The target is alpha-soluble NSF attachment protein (alpha-SNAP), and the binder is a 76-residue minibinder.

Target sequence: MDSTLLKYSAKDHFFKAALCHFCVDMLNAKLAVQKYEEMFPAFSDSRECKLVKKLLDAYEEQNVDAYTDSVKEFDSISRLDQWLTTMLPRIKKTIQEDESDLR

Starting binder sequence: NRELRRRVRRLLRRMERALRRLYRRYGESPSLRIAILIAIISEARGLIRRRPEKFLNREIFEGLRELMEELFREIQ

The two are predicted to dock like this:
């Protein structure tokens, strides 16, 4: 009965799942985050959830600098693992690729 | 890319087997931990079904595959 362990693994799982949605469809990522917060309210207060929301806001504004700054701020407190260092730049690239395809 | 399509299809089948196992084992009363695994795997399966062309990108596919591998280990 490890509620602390569940909090840690669930936050990480939801974080990475939200980023997978984000790679595919930004609107689905917004909906996924809402669903995850409803399932696990502690996720709403996590640094991971706050980062995803900042990244979604940066994406909507097509603000690559805000995206980069948010990732740097997160990394300064918690080291990014290899998965994150691969996926976060991939999502950033889609901001630039999706300018003509934002609908 | 025929190899990547095959790998996507294989991952999809692994997700489907995992969900069937979880429903069979925990069906009516999953714990919060199990409900989280079901939700994430089900949504990932939906992503592939709706937008299979997006997973013909190696980086996106590998990211999803690695996440699924982590979840599959938790199911045992």
């Amino acid at each position: 009965m490890d509620s602390t362990l569940l909090k840690y693994s669930a936050k990480d799982h939801f974080f990475k799942a939200a980023l997978c949605h984000f790679c595919v469809d930004m609107l689905n990522a917004k909906l996924a985050v809402q669903k995850y917060e409803e399932m696990f309210p502690a996720f709403s207060d996590s640094r991971e959830c706050k980062l995803v929301k900042k990244l979604l806001d940066a994406y909507e504004e097509q603000n690559v600098d805000a995206y980069t700054d948010s990732v740097k701020e997160f990394d300064s407190i918690s080291r990014l693992d290899q998965w994150l260092t691969t996926m976060l730049p991939r999502i950033k690239k889609t901001i630039q690729e999706d300018e003509s395809d934002l609908r | 890319n025929r190899e990547l399509r095959r790998r996507v299809r294989r991952l999809l089948r692994r997700m489907e087997r995992a969900l069937r196992r979880l429903y069979r084992r925990y069906g009516e009363s999953p714990s919060l931990r199990i409900a989280i695994l079901i939700a994430i795997i089900s949504e990932a399966r939906g992503l592939i079904r709706r937008r299979p062309e997006k997973f013909l990108n190696r980086e996106i596919f590998e990211g999803l595959r690695e996440l699924m591998e982590e979840l599959f280990r938790e199911i045992q």

Every structure and every binding effect below was computed, not measured, and would need an experiment to confirm it.

Mutant 1: G63Y/E66F

This one changed two helix 4 residues of the starting design, the first parent. Should G63Y/E66F be adopted, the target is predicted to be held much more weakly, so the parent stayed as it was. In the parent, the backbone of Gly63 hydrogen-bonded to the target's Trp83, and Glu66 lay against that same Trp83. The model gave no placement of the mutant it could trust, so there are no new contacts to read. Two large aromatics replacing a glycine and an acid may simply have been too bulky there, though the pair can't be separated.

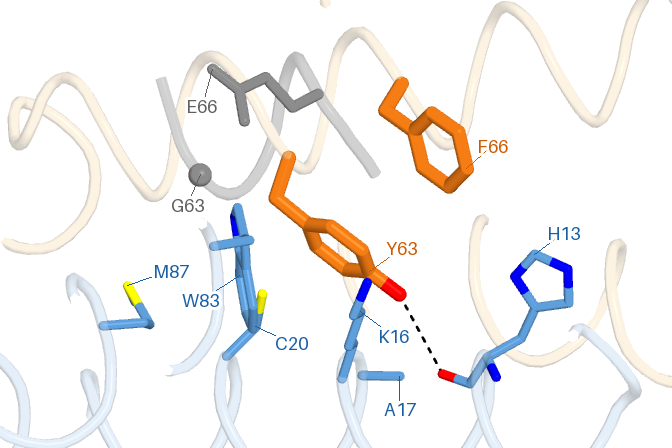
Close-up of G63Y and E66F with target residues His13, Lys16, Ala17, Cys20, Trp83 and Met87; the old side chains are gray, the new ones orange and the target's residues blue. In every panel, a dashed line is a polar contact in that particular model; a bond that most other predictions lack is treated as absent in the text.

Mutant 2: I36W/E43Q

Both mutations sat on helix 2. The I36W/E43Q change seems to help, by the model's estimate, and this mutant became the new parent. Ile36 had touched only the target's Phe14. Trp36 reached Ala10, Phe14, Met39 and Phe40, and its side chain hydrogen-bonded to the backbone of Met39. Glu43 had hydrogen bonds to target His21 and Tyr36 plus a salt bridge with Lys35; Gln43 kept only the Tyr36 contacts. A few contacts elsewhere went too, including the salt bridge between binder Glu70 and target Lys16. My inference is that the larger aromatic surface of Trp outweighed those losses, but the two mutations were never scored apart.

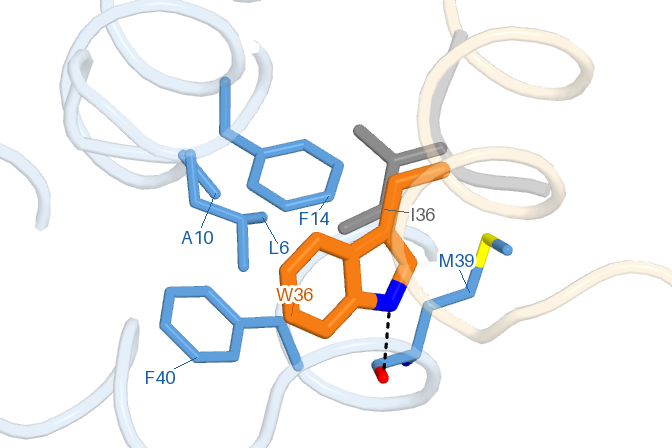
Close-up of I36W with target residues Leu6, Ala10, Phe14, Met39 and Phe40.

Mutant 3: I60G/E74M

Here helix 4 got a glycine at 60 and a methionine at 74. Tagged I60G/E74M; the binder is now predicted to bind the target far less readily, and the parent was kept. Ile60 had been packed against the target's Cys23 and Arg90, and Glu74 against His13. No reliable pose came back for the mutant. Glycine has no side chain to fill the space Ile60 occupied, which probably hurt, but E74M may share the blame.

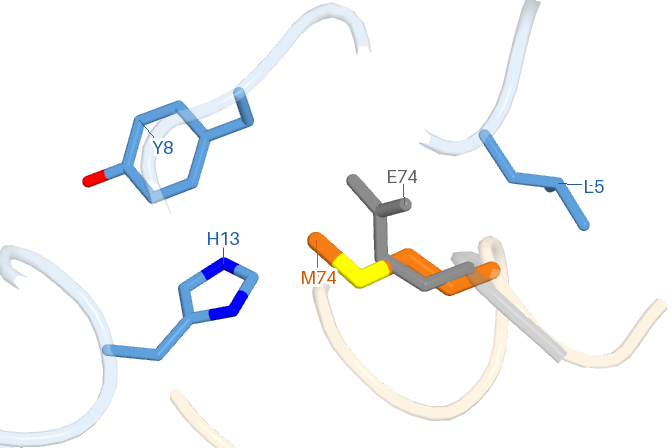
Close-up of E74M, laid onto the earlier design's pose, with target residues Leu5, Tyr8 and His13.

Mutant 4: R33I

A single mutation on helix 2. Per the model, R33I probably lowers affinity for the target, and by a lot; the parent carried on. Arg33 had rested on the target's Leu6. You might expect isoleucine to like a leucine neighbour, so the listed contact doesn't explain the drop, and the mutant had no dependable pose to inspect. One possibility is that this position favours a charged side chain over a greasy one.

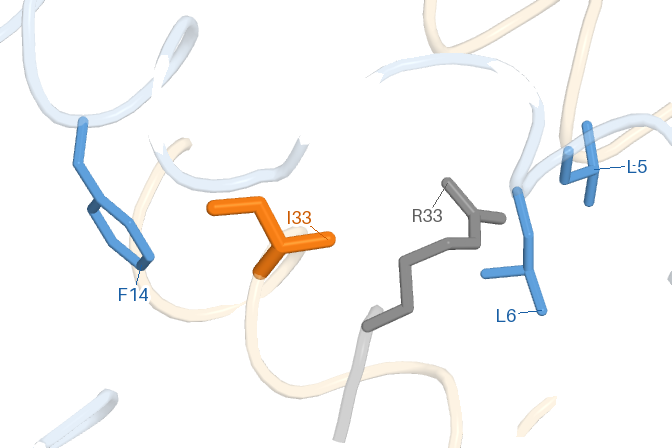
Close-up of R33I, laid onto the earlier design's pose, with target residues Leu5, Leu6 and Phe14.

Mutant 5: E59L/L67E

This mutant moved charge around on helix 4, removing an acid at 59 and adding one at 67. Should E59L/L67E be adopted, the target is expected to be held much more weakly. The parent was unchanged. Glu59 had formed a salt bridge with the target's Arg90, which leucine cannot do. Leu67 had packed on Lys16 and Ala17. The model couldn't settle on a pose, so neither mutation can be singled out, but losing the charge pair with Arg90 is a plausible part of it.

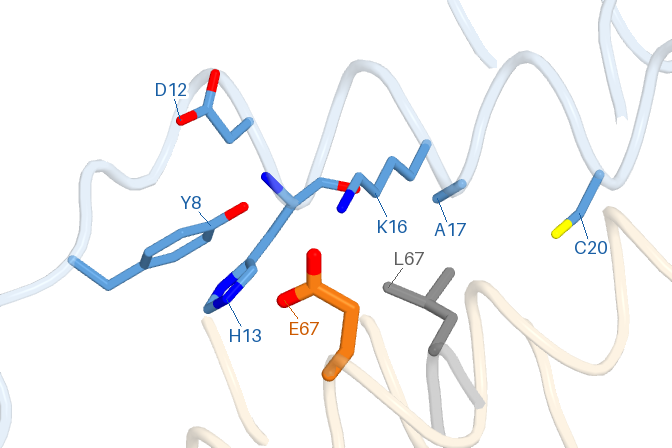
Close-up of L67E, laid onto the earlier design's pose, with target residues Tyr8, Asp12, His13, Lys16, Ala17 and Cys20.

Mutant 6: I60F/L71N

Two helix 4 positions again, one made bigger and one made polar. The I60F/L71N change seems to hurt, with a large predicted loss, and the parent stayed. Ile60 had sat against the target's Cys23 and Arg90, and Leu71 against His13. With the mutant's pose too uncertain to use, the new contacts are unknown. Asparagine is a poorer hydrophobic partner than leucine, which may have contributed; whether phenylalanine was too large at 60 can't be told from this pair.

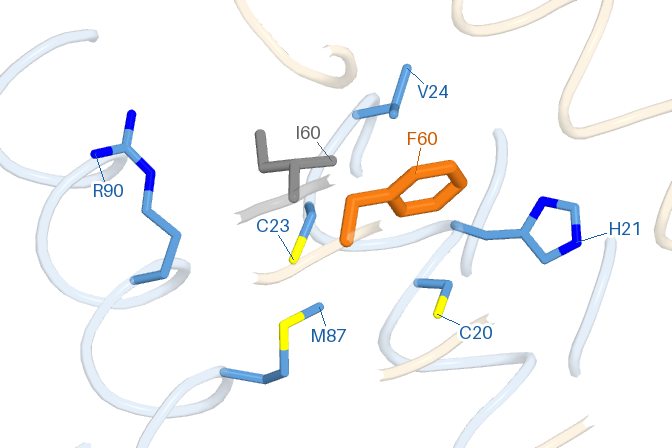
Close-up of I60F, laid onto the earlier design's pose, with target residues Cys20, His21, Cys23, Val24, Met87 and Arg90.

Mutant 7: R51V/K54Y/L71T

Three mutations: one in the loop after helix 2, one on helix 3 and one on helix 4. Tagged R51V/K54Y/L71T; the binder is now modelled as binding the target far less readily, so it was dropped. Arg51 and Lys54 had both leaned on the target's Val24, and Leu71 on His13. No trustworthy pose emerged. Threonine is smaller and more polar than leucine, so some loss at 71 would make sense, but three changes at once leave the cause open.

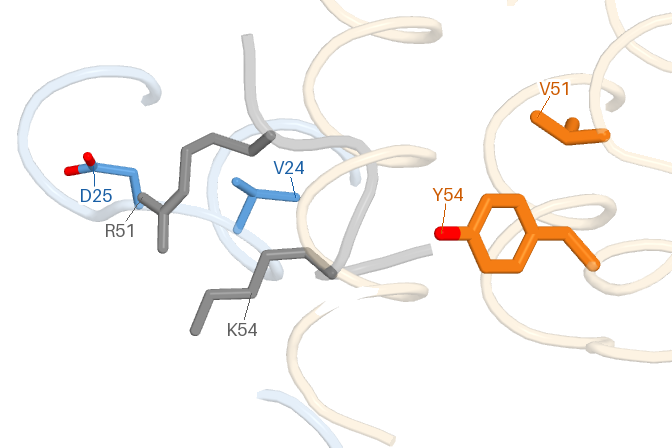
Close-up of K54Y and R51V, laid onto the earlier design's pose, with target residues Val24 and Asp25.

Mutant 8: L47Q/E74F

One mutation on helix 2, the other near the end of helix 4. Per the model, L47Q/E74F probably lowers affinity for the target by a wide margin, and the parent was retained. Leu47 had packed on the target's His21 and Val24, while Glu74 touched His13. The mutant's binding mode was left unresolved. Swapping a greasy leucine for a polar glutamine beside Val24 is a likely cost, with E74F an unresolved second factor.

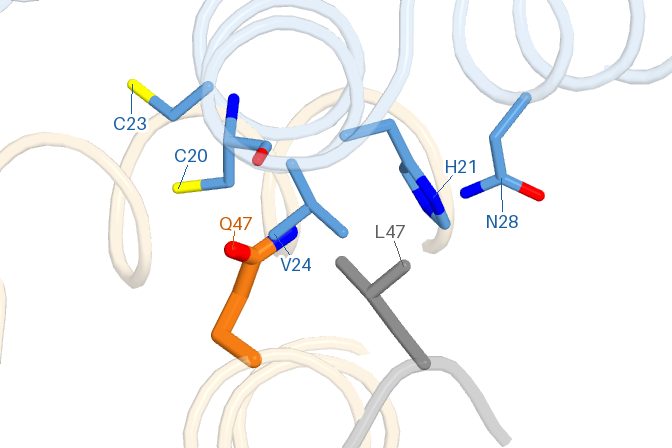
Close-up of L47Q, laid onto the earlier design's pose, with target residues Cys20, His21, Cys23, Val24 and Asn28.

Mutant 9: W36F/G63W

This mutant changed the Trp36 introduced earlier and put a new tryptophan on helix 4. Should W36F/G63W be adopted, the target is predicted to be held much more weakly; the parent stood. Trp36 had covered the target's Ala10, Phe14, Met39 and Phe40 and hydrogen-bonded to the Met39 backbone. Gly63 still offered its own backbone hydrogen bond to Trp83. The model had no confidence in where the mutant sat. Phenylalanine can't make a side-chain hydrogen bond, but the bulk added at 63 could matter as much or more.

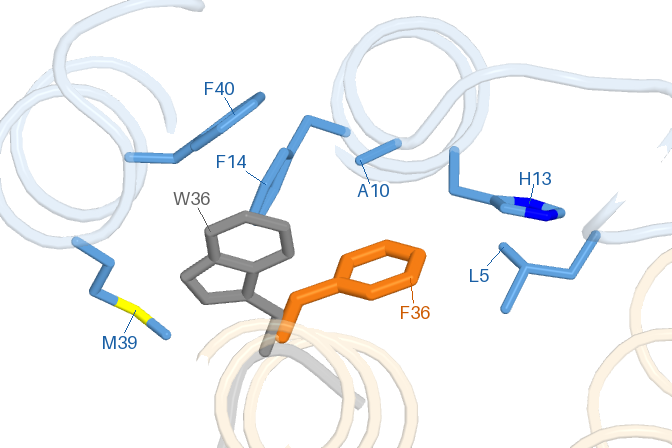
Close-up of W36F with target residues Leu5, Ala10, His13, Phe14, Met39 and Phe40.

Mutant 10: F55L/G63D/E70R

Helix 3 lost an aromatic, and helix 4 took an acid at 63 and a base at 70. The F55L/G63D/E70R change seems to hurt badly, on the model's reckoning, so the parent didn't change. Phe55 had packed on the target's Val24, Gly63 had its backbone hydrogen bond to Trp83, and Glu70 was only grazing His13 and Lys16. The predicted complex was too unsure to interpret. Arg70 would place positive charge near the positive Lys16, a reasonable suspect but not an isolated one.

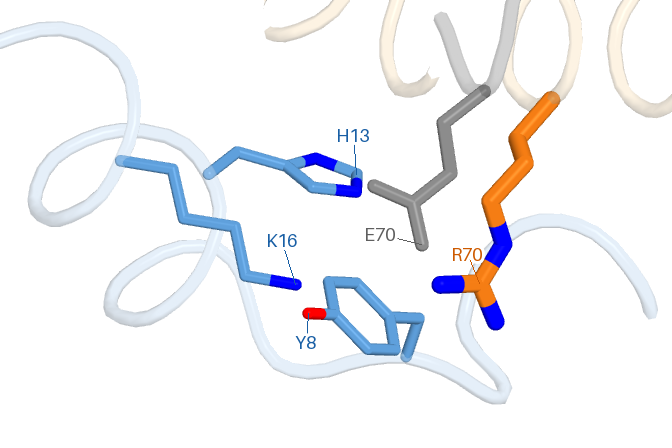
Close-up of E70R, laid onto the earlier design's pose, with target residues Tyr8, His13 and Lys16.

Mutant 11: A44L/N57W/E66Q

These three fell on helix 2, a loop and helix 4. Tagged A44L/N57W/E66Q; the binder is now expected to bind the target far less readily, and the parent was kept. Ala44 had made only slight contact with the target's His21, and Asn57 with Arg90, while Glu66 packed on Trp83. No usable pose was obtained. Such light contacts don't account for so large a drop. Extra bulk at 44 and 57 may have disturbed the fit, but that is a guess.

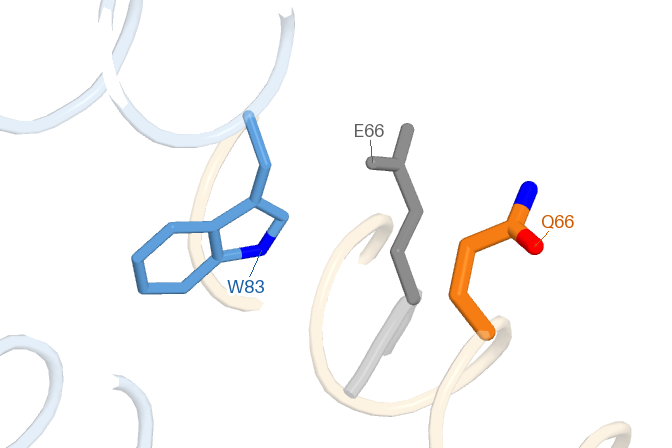
Close-up of E66Q, laid onto the earlier design's pose, with target residue Trp83.

Mutant 12: A35N/I40W

Both mutations were on helix 2. Per the model, A35N/I40W probably lowers affinity for the target, again by a large amount, so the parent remained. Ala35 had just brushed the target's Met39, and Ile40 had packed on His13 and Phe14. The mutant came back without a credible pose. Tryptophan is much larger than isoleucine and may not have fitted at 40, although A35N came along with it.

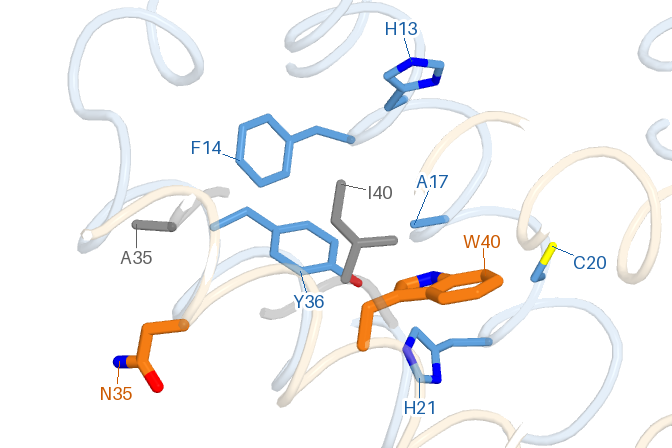
Close-up of I40W and A35N with target residues His13, Phe14, Ala17, Cys20, His21 and Tyr36.

Mutant 13: L47N/L67E

Two leucines, on helices 2 and 4, became polar or charged. Should L47N/L67E be adopted, the target is predicted to be held much more weakly, and the parent was left alone. Leu47 had covered the target's His21 and Val24; Leu67 had covered Lys16 and Ala17. The model again failed to commit to a pose. Giving up two hydrophobic side chains at once is the simplest reading, and a possible charge attraction between Glu67 and Lys16 evidently didn't rescue the pair.

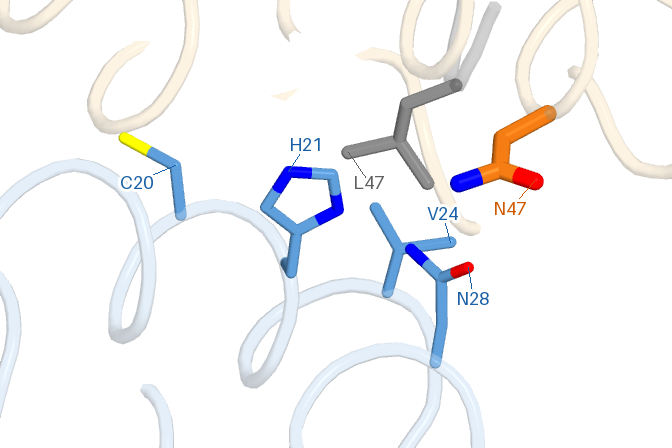
Close-up of L47N, laid onto the earlier design's pose, with target residues Cys20, His21, Val24 and Asn28.

Mutant 14: E59M/L67R/L71Q

All three mutations were on helix 4. The E59M/L67R/L71Q change seems to hurt, with another large predicted loss, and the parent held its place. Glu59 had its salt bridge with the target's Arg90, Leu67 packed on Lys16 and Ala17, and Leu71 on His13. Nothing firm could be said about the mutant's pose. Arg67 would have put a positive charge beside Lys16, which looks unfavourable, but the other two mutations also removed established contacts.

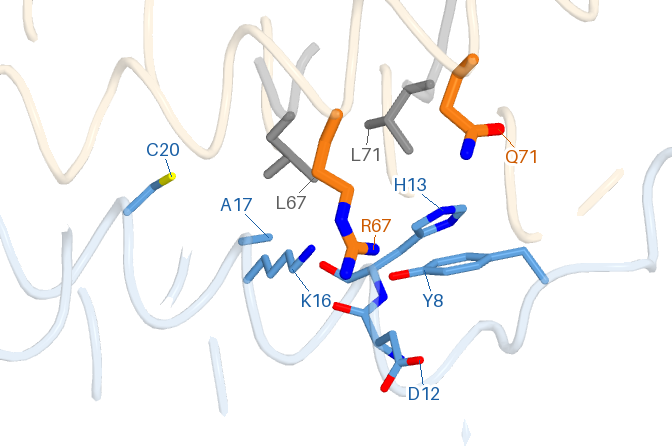
Close-up of L67R and L71Q, laid onto the earlier design's pose, with target residues Tyr8, Asp12, His13, Lys16, Ala17 and Cys20.

Mutant 15: E59W

A single mutation, at the start of helix 4. Tagged E59W; the binder is now predicted to bind the target far less readily, so the parent stayed put. Glu59 had been in a salt bridge with the target's Arg90. Tryptophan carries no charge to replace it, and it is far bulkier. The model offered no secure pose, but with only one mutation made, the predicted loss does belong to this position.

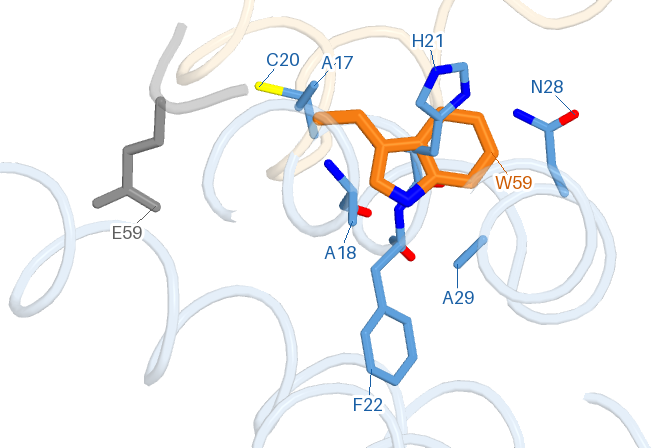
Close-up of E59W, laid onto the earlier design's pose, with target residues Ala17, Ala18, Cys20, His21, Phe22, Asn28 and Ala29.

Mutant 16: N57D

Another single mutation, in the loop just before helix 4. Per the model, N57D probably boosts affinity for the target, and it became the new parent. Asn57 had hardly met the target's Arg90; Asp57 packed on it and formed a salt bridge. Opposite charges explain that neatly. Away from the mutation, binder Glu70 also regained its salt bridge with target Lys16.

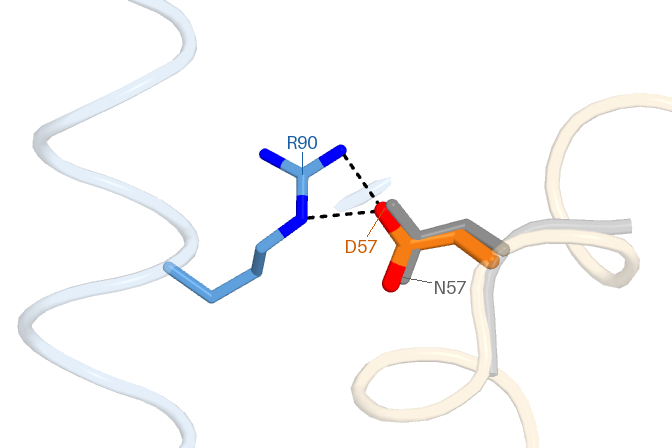
Close-up of N57D with target residue Arg90.

Mutant 17: R33E/A39T/L67F

Two mutations on helix 2 and one on helix 4. Should R33E/A39T/L67F be adopted, the target is predicted to be held more tightly, so this mutant took over as the parent. Glu33 kept the contact Arg33 had with the target's Leu6. Thr39 touched Lys35 as well as Met39. Phe67 held on to His13, Lys16 and Ala17 and added Trp83, though binder Glu66 lost its own contact with Trp83. Gln43 also picked up a hydrogen bond to His21. The larger aromatic ring at 67 is a sensible source of gain, but the three mutations were only scored together.

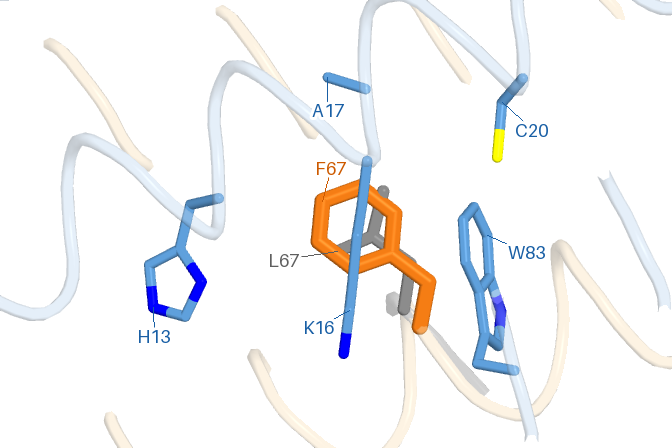
Close-up of L67F with target residues His13, Lys16, Ala17, Cys20 and Trp83.

Mutant 18: W36M

This single mutation revisited helix 2. The W36M change seems to do nothing much, as predicted binding came out about the same, and the parent was kept. Trp36 had reached the target's Ala10, Phe14, Met39 and Phe40, with a hydrogen bond to the Met39 backbone. Met36 kept only Ala10 and Phe14. Elsewhere, Glu59 gained a salt bridge with Arg90, while Asp57 no longer packed on that residue. Methionine is still sizeable and hydrophobic, which may be enough here.

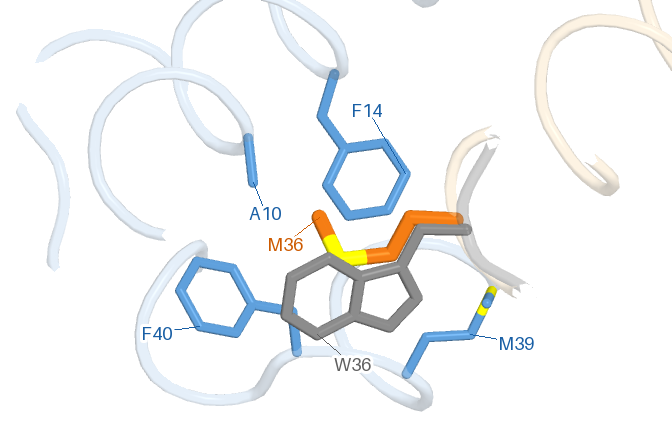
Close-up of W36M with target residues Ala10, Phe14, Met39 and Phe40.

Mutant 19: W36R/I40V

Both mutations were on helix 2. Tagged W36R/I40V; the binder is now predicted to bind the target less readily, and the parent was not replaced. Arg36 kept Ala10 and Phe14 and gained a hydrogen bond to the target's His13, but it lost Met39 and Phe40. Val40 kept Phe14 and Ala17 and lost His13. A charged side chain on a largely hydrophobic patch, plus a smaller one at 40, fits the decline, with the shares unknown.

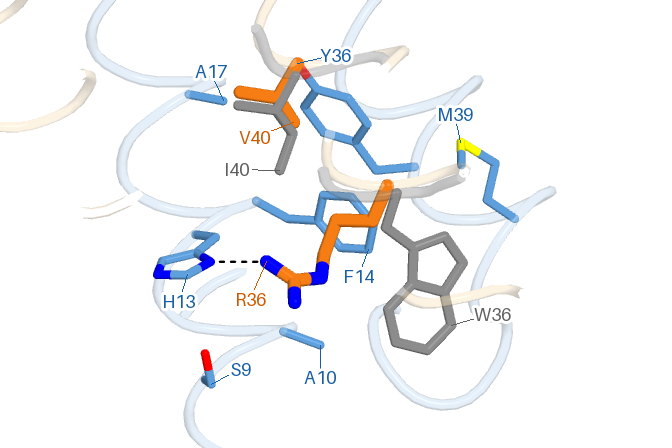
Close-up of W36R and I40V with target residues Ser9, Ala10, His13, Phe14, Ala17, Tyr36 and Met39.

Where it ended up

The best design overall was mutant 17, which carried I36W/E43Q, N57D and R33E/A39T/L67F together. It was predicted to bind far better than the starting design.

Final binder sequence: NRELRRRVRRLLRRMERALRRLYRRYGESPSLEIAWLITIISQARGLIRRRPEKFLDREIFEGLREFMEELFREIQ

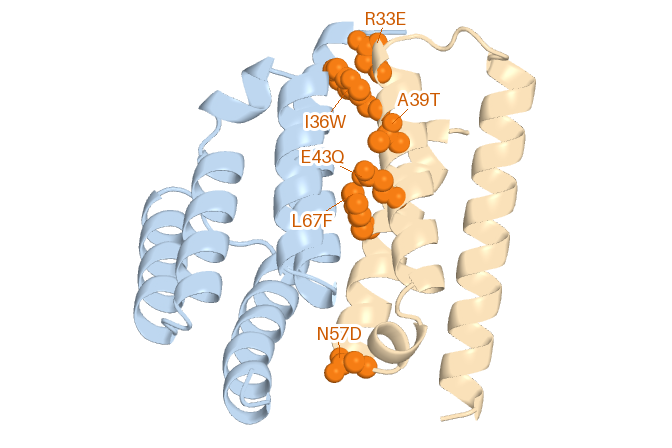
The whole final complex, with the target in pale blue, the binder in pale orange and the side chains that differ from the start as orange spheres.

What this target wants from a binder

The predictions favor a hydrophobic core on helices 2 and 4, with acids placed to meet the target's basic residues. At 36, a large hydrophobic side chain suits the patch around the target's Ala10 and Phe14. Trp and Met came out about level, so the extra Trp contacts don't look essential. Keep Ile at 40, since both replacements came with predicted losses, though each had a partner mutation. Leu47 and Leu71 are best left hydrophobic: every polar swap there went badly, always in company. At 67, Phe arrived with a gain and Glu or Arg with large losses, so size and greasiness look right and charge looks risky.

The clearest charge lesson is Asp57, which was tested alone and pairs with the target's Arg90. Glu59 also deserves to stay. Trp failed there by itself, and in the final model Glu59 forms a salt bridge with target Lys93. Glu70 pairs with Lys16, so a basic residue there is hard to recommend, although Arg was only tried in a group. At 33, Ile alone was predicted to be very costly, while Glu was tolerated within a successful set.

Gly63 is worth protecting. Its backbone hydrogen bonds to the target's Trp83, and Tyr, Trp and Asp all appeared in mutants that fared much worse. Ile60 likewise looks best untouched, as neither Gly nor Phe worked in its combination. For the remaining positions, the evidence is too tangled to give a firm rule.